Client: My target is an ArnR1-like winged helix-turn-helix domain-containing protein from the TACK group, and my binder is a nanobody. How does the starting design sit?

Target: MALKAIHIHRVYGEDMLRRSGRRTKYDIYAEILEVVRRLEPCSLTRASYGARLPVDRAKKVIEKLVSAGLLHEELINDKKRYRITGRGLEFLEVYWKMREFMVILEG

Starting design: QVQLVESGGGLVQVGGSLRLSCVVSGSISRLPSVGWYRQAPGKRREMVADISSLGYISYAGSVKGRFTISRDNAKKTSYLQMNNVKPEDTGVYYCRLFGLSGYWGQGTQVTVSS

Co-folded model of the target and the binder:
């Protein structure tokens, strides 16, 4: 069961995502992926709000993530919705593993 | 050189089961992330399921609970178990490798009949 891993994952992700400083592009990818994972099937507007990005910035990021196979775009009632892929889940796991080391080095 | 071969397609009755295979061969040390897609006549190709190199899985909503994706790293093979098939599952099923640009299989036809 991945319940414990999911809990740890949320704790690390939430700490990083609540910082007000400059986010790297990988921080932004992880934030969008995490918002979509929680809200799937997720709209562009929900992802924009959850990641604190202007809609046109969020749209460009999402298009890149779909192109890379980290998100999947589907049509629900003729509206675009997004879901996280298995590759997207792997990206988040790797990202948080890296962040674990960075917390130690920055600490 | 890397090759993908889908197999296991065929005629299956509504409510039946079918297992598709995607065998990867060639100069590849381990199976990367694998995606299964399908294309029905007159429709665009759509994702059905994917499984990452670490085993993370996702499904399209239309197949969740009916299809199961898996991988066998030793055989460099991904499987798509299709249970309780419906007429809308009819189409050509493709596997794709992520992280290795341009690698698609030739596809395997699945036809669901009443």
């Amino acid at each position: 069961m991945a319940l414990k891993a999911i809990h740890i994952h949320r704790v690390y992700g939430e700490d990083m995502l609540r910082r007000s400083g400059r986010r790297t592009k990988y921080d932004i990818y992880a934030e969008i992926l995490e918002v979509v994972r929680r809200l799937e099937p997720c709209s562009l507007t929900r992802a924009s709000y959850g990641a604190r990005l202007p809609v046109d910035r969020a749209k460009k990021v999402i298009e890149k993530l779909v192109s890379a196979g980290l998100l999947h775009e589907e049509l629900i009632n003729d509206k675009k919705r997004y879901r996280i892929t298995g590759r997207g889940l792997e990206f988040l796991e790797v990202y948080w593993k890296m962040r674990e080391f960075m917390v130690i080095l920055e600490g | 050189q890397v090759q993908l071969v889908e197999s296991g397609g065929g005629l299956v009755q509504v409510g039946g089961s079918l297992r598709l295979s995607c065998v990867v061969s060639g100069s590849i040390s381990r199976l990367p992330s694998v995606g299964w897609y399908r294309q029905a006549p007159g429709k665009r190709r759509e994702m059905v399921a994917d499984i990452s190199s670490l085993g993370y899985i996702s499904y399209a909503g239309s197949v969740k609970g009916r299809f199961t994706i898996s991988r066998d790293n030793a055989k460099k093979t991904s499987y798509l178990q299709m249970n309780n098939v419906k007429p809308e599952d009819t189409g050509v099923y493709y596997c794709r490798l992520f992280g290795l640009s341009g690698y698609w299989g030739q596809g395997t036809q699945v036809t669901v009949s009443s």

Consultant: All structures and outcomes here are computed predictions, with no experimental test behind them. Numbering is sequential along each chain, not by an antibody scheme.

The binder leans mainly on CDR2. Its Asp50 hydrogen-bonds to the backbone of target Gly86 and Arg87, its Ser52 and Ser53 hydrogen-bond to target Glu90, and its Tyr56 lies along the same helix. Binder Ser33 in CDR1 and Phe98 in CDR3 both meet target Arg87.

Client: What does mutating binder isoleucine 57 to proline do?

Consultant: It is predicted to weaken binding. Ile57 only grazes target Gly86 and Leu89, yet the variant cannot be placed reliably. Proline's constrained backbone may distort this stretch of CDR2.

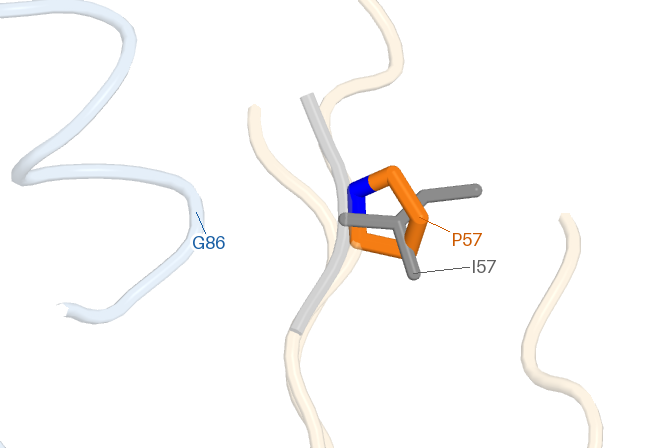
Isoleucine 57 to proline near target Gly86, with the old side chain gray, the new one orange and target residues blue. The close-ups each come from a single predicted structure, whose polar contacts are dashed; the description keeps to bonds found in a majority of the models.

Client: And phenylalanine 98 to tryptophan?

Consultant: Predicted binding is improved, and this becomes the parent sequence, the basis for further mutations. Phe98 rests against target Gly69 and Arg87; tryptophan keeps both and also reaches Ser67 and Ala68. Its larger ring system probably covers this helix end more fully.

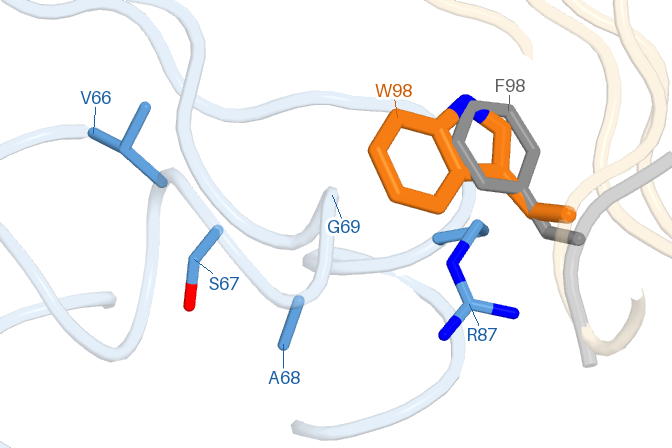
Phenylalanine 98 to tryptophan, with target Ser67, Ala68, Gly69 and Arg87.

Client: How about aspartate 50 to tyrosine?

Consultant: That is predicted to be severely damaging. Asp50 touches target Thr85 and hydrogen-bonds to the backbone of Gly86 and Arg87, whereas tyrosine leaves no dependable binding arrangement. A small carboxylate suits the exposed amides where a helix begins, and a bulky ring probably cannot substitute.

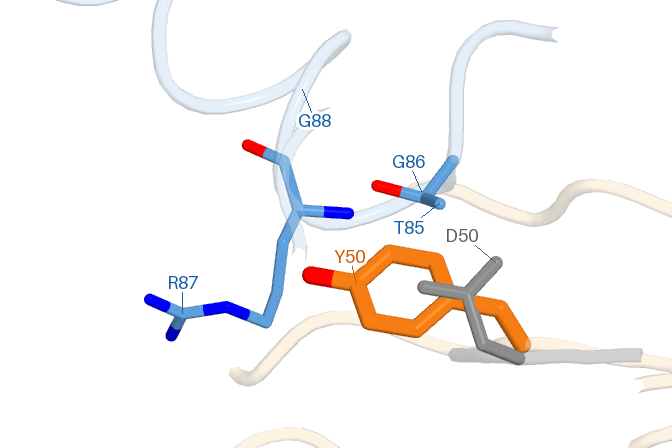
Aspartate 50 to tyrosine, overlaid on the parent pose beside target Thr85, Gly86 and Arg87.

Client: What happens with serine 33 to glutamine?

Consultant: The variant scores far below the parent sequence. Ser33 sits against target Arg87, and with glutamine the binder's position becomes uncertain. There may be too little room for a longer side chain.

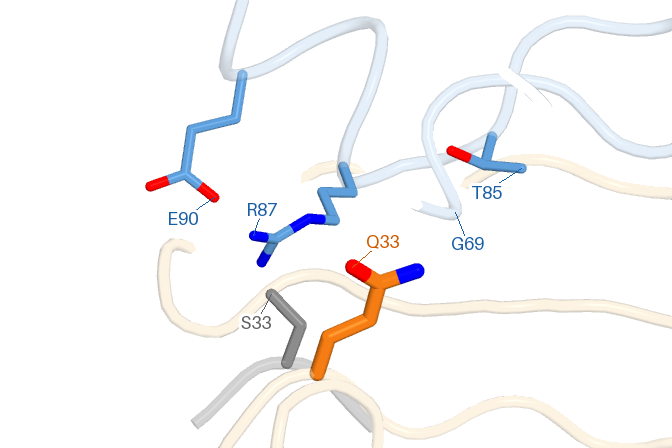
Serine 33 to glutamine, with target Gly69, Thr85, Arg87 and Glu90.

Client: Next door in CDR1, what about proline 32 to glycine?

Consultant: This is predicted to be advantageous, and it is carried forward. Neither residue keeps a steady hold on the target, but binder Asp50 gains contact with target Gly86. A more flexible loop may let nearby residues settle, though the contacts do not establish that.

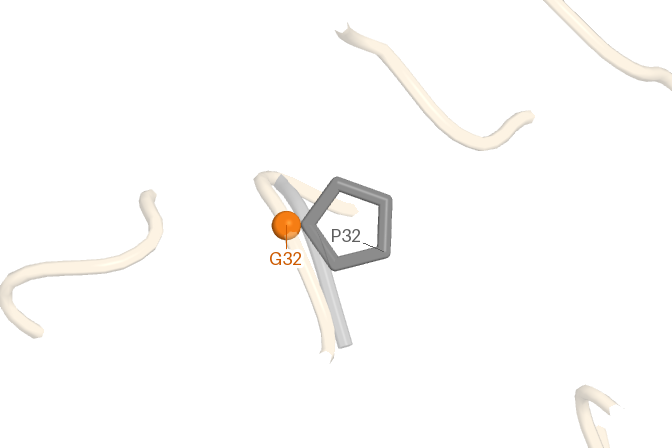
Proline 32 to glycine, with no target residue close enough to draw.

Client: And leucine 31 to phenylalanine?

Consultant: Predicted binding is essentially unchanged, so Leu31 stays. Neither side chain consistently reaches the target from this CDR1 position, which probably explains the indifference.

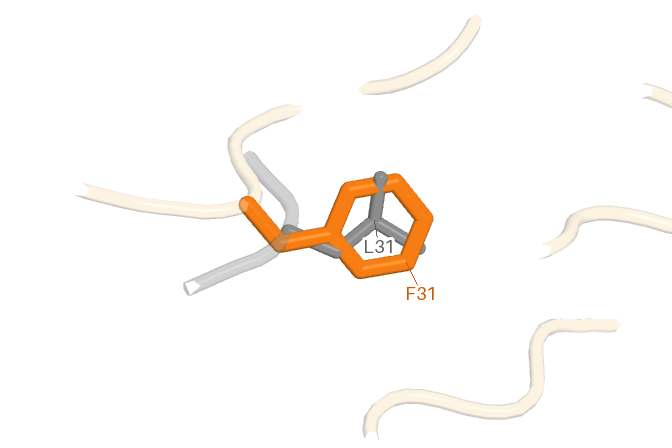
Leucine 31 to phenylalanine, with no target residue near enough to show.

Client: What does serine 52 to arginine do?

Consultant: It is predicted to weaken binding greatly. Ser52 nestles against target Glu90 and hydrogen-bonds to it, while the arginine variant has no convincing placement. Although arginine complements glutamate in charge, it is probably too long for this spot.

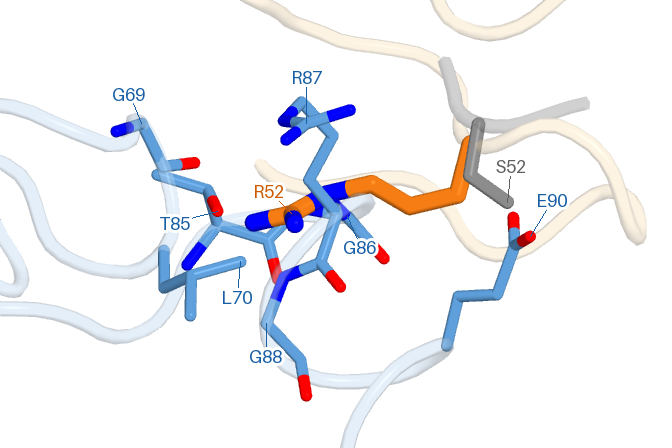
Serine 52 to arginine, overlaid on the parent pose near target Gly86, Arg87 and Glu90.

Client: How does tryptophan 98 to isoleucine fare?

Consultant: Predicted binding is sharply reduced. Isoleucine still meets target Gly69 and Arg87 but loses Ser67 and Ala68. Binder Arg44 also loses its salt bridge to target Glu73, and binder Asp50 its packing against target Gly86. A short, branched side chain seems a poor replacement for a broad ring.

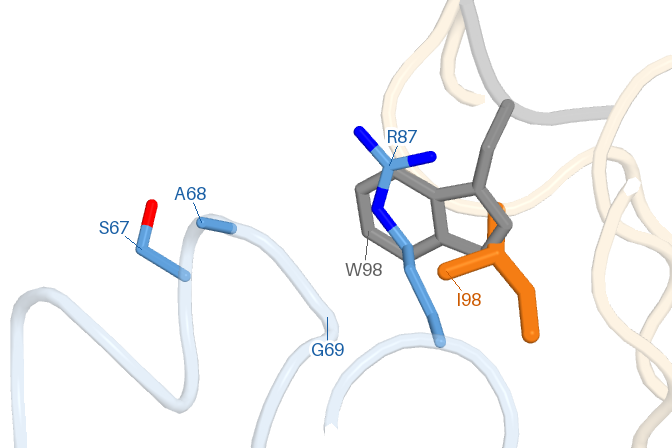
Tryptophan 98 to isoleucine, with target Ser67, Ala68, Gly69 and Arg87.

Client: What about tyrosine 56 to lysine?

Consultant: It scores below the parent sequence. Tyr56 lies across target Gly86, Leu89, Glu90 and Glu93. Lysine keeps the first three and forms a salt bridge with Glu93, but that charge pair apparently does not make up for a flat ring against the helix.

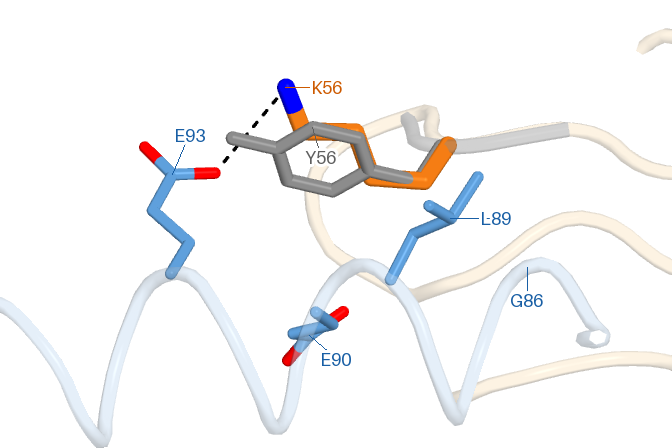
Tyrosine 56 to lysine, with target Gly86, Leu89, Glu90 and Glu93.

Client: Suppose leucine 54 to glycine, tyrosine 56 to leucine and serine 58 to methionine come together?

Consultant: The combination is predicted to be damaging. Gly54 keeps the backbone hydrogen bond to target Glu90 but loses leucine's packing there. Leu56 touches the same residues as tyrosine did. Met58 trades serine's hydrogen bond to the target Ile84 backbone for wider contact, adding Ile84, Gly86 and Leu89 to Thr85. Binder Lys64 also leaves the like-charged target Arg83. Smaller side chains at 54 and 56 may outweigh any gains, but no single mutation can be blamed.

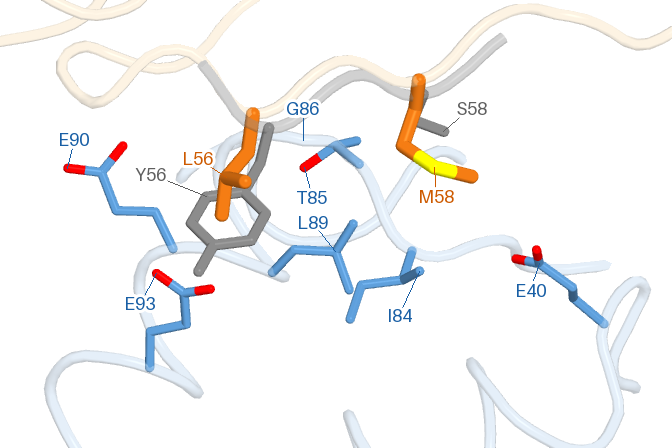
Tyrosine 56 to leucine and serine 58 to methionine, with target Ile84, Thr85, Gly86, Leu89, Glu90 and Glu93.

Client: And tyrosine 56 to arginine alone?

Consultant: Predicted binding is reduced. Arginine retains target Gly86 and Leu89 and pairs with Glu93, but loses Glu90. Binder Ser58 shifts its hydrogen bond from the backbone of target Ile84 to that of Gly86. As with lysine, the ring appears more valuable than a salt bridge.

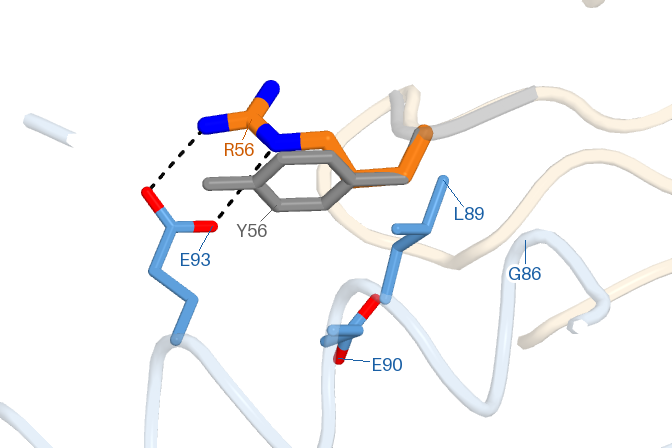
Tyrosine 56 to arginine, with target Gly86, Leu89, Glu90 and Glu93.

Client: What about isoleucine 57 to threonine, serine 58 to methionine and tyrosine 59 to isoleucine?

Consultant: Together they are predicted to strengthen binding, and all three enter the parent sequence. Positions 57 and 59 only brush the target before and after. Met58 gives up serine's hydrogen bond but spreads over target His72, Arg83, Ile84 and Thr85. Meanwhile, binder Arg44 loses target Glu73, and binder Met47 loses target His72 and Thr85. Flexible methionine may fit these strands well, but its effect is not isolated, and it also appeared in a damaging combination.

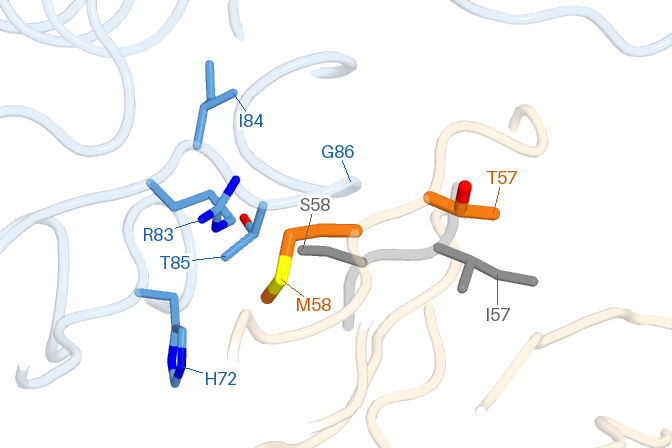
Serine 58 to methionine and isoleucine 57 to threonine, with target His72, Arg83, Ile84, Thr85 and Gly86.

Client: How does threonine 57 to glycine compare?

Consultant: It is predicted to be tolerated, with no clear gain, so Thr57 remains. Glycine still skims target Gly86 and Leu89, and now Leu3. Binder Ile51 gains contact with target Leu3, binder Ser52 with target Gly86, and binder Gly55 forms a backbone hydrogen bond with target Lys4. These additions bring no evident benefit.

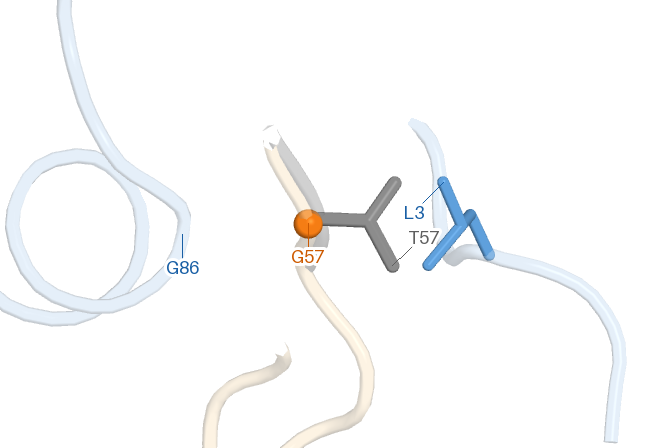
Threonine 57 to glycine, with target Leu3 and Gly86.

Client: And tryptophan 98 to tyrosine?

Consultant: This variant scores below the parent sequence. Tryptophan at this point covers target Ala68, Gly69 and Arg87; tyrosine holds only Arg87, although binder Met47 regains target Thr85. Aromatic character alone seems insufficient without tryptophan's breadth.

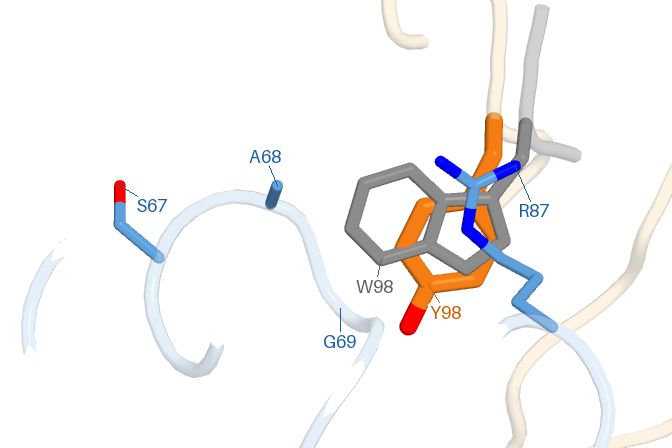
Tryptophan 98 to tyrosine, with target Ser67, Ala68, Gly69 and Arg87.

Client: What does serine 52 to lysine do?

Consultant: Predicted binding is greatly reduced. Serine's hydrogen bond to target Glu90 goes, and no trustworthy complex emerges. Like arginine, lysine probably crowds a site suited to a small hydroxyl.

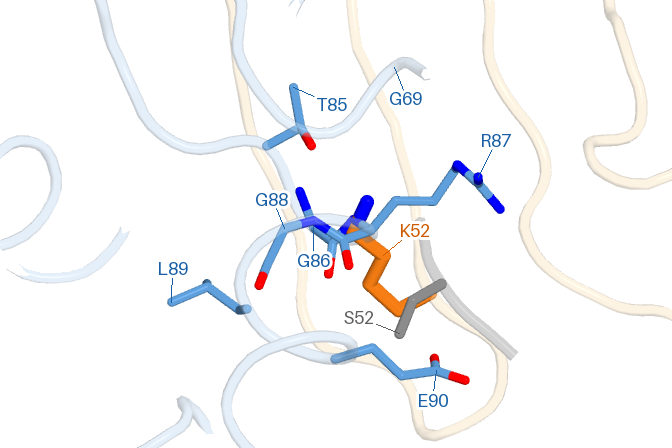
Serine 52 to lysine, overlaid on the parent pose near target Gly86, Arg87 and Glu90.

Client: How about serine 33 to glutamate, leucine 54 to tyrosine and tyrosine 56 to leucine?

Consultant: That set is predicted to be highly damaging. In the parent sequence, Ser33 meets target Arg87, Leu54 holds target Glu90, and Tyr56 lines the helix and hydrogen-bonds to target Glu93. The variant's placement is too uncertain to assign new contacts. Crowding at 33 and ring loss at 56 would fit earlier results, but the causes cannot be separated.

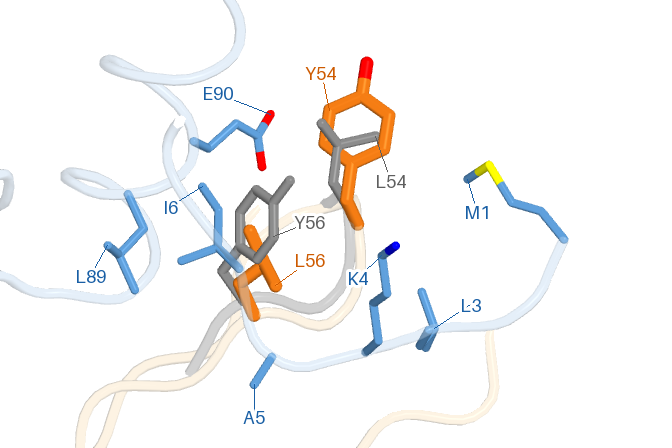
Tyrosine 56 to leucine and leucine 54 to tyrosine, overlaid on the parent pose near target Leu3, Lys4, Leu89 and Glu90.

Client: Which design comes out best overall?

Consultant: The one carrying Gly32, Thr57, Met58, Ile59 and Trp98. It scores far above the start, and its predicted interface is moderately confident.

Final design: QVQLVESGGGLVQVGGSLRLSCVVSGSISRLGSVGWYRQAPGKRREMVADISSLGYTMIAGSVKGRFTISRDNAKKTSYLQMNNVKPEDTGVYYCRLWGLSGYWGQGTQVTVSS

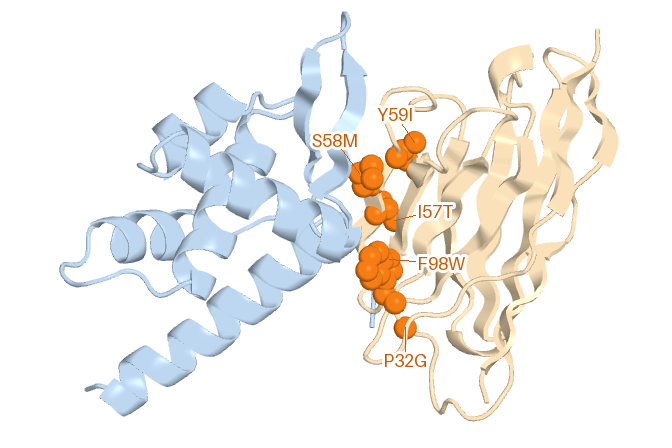
The final complex, with the target pale blue, the binder pale orange and side chains that differ from the start as orange spheres.

Client: So what does this target want from a binder?

Consultant: The predictions favor a close fit around the target helix running from Gly86 to Glu93. On the binder, that means small polar residues: Asp50 for the helix's exposed backbone, Ser52 and Ser53 for target Glu90, and Ser33 beside target Arg87. They also favor broad rings, with Tyr56 along the helix and Trp98 over target Ala68, Gly69 and Arg87. Binder Met58 against the strands is favored in company with Thr57 and Ile59, and Gly32 seems to help indirectly.

They argue against bulky replacements at binder positions 33, 50 and 52, proline at 57, smaller side chains at 98, and positive charges at 52 or 56, even with target glutamates nearby.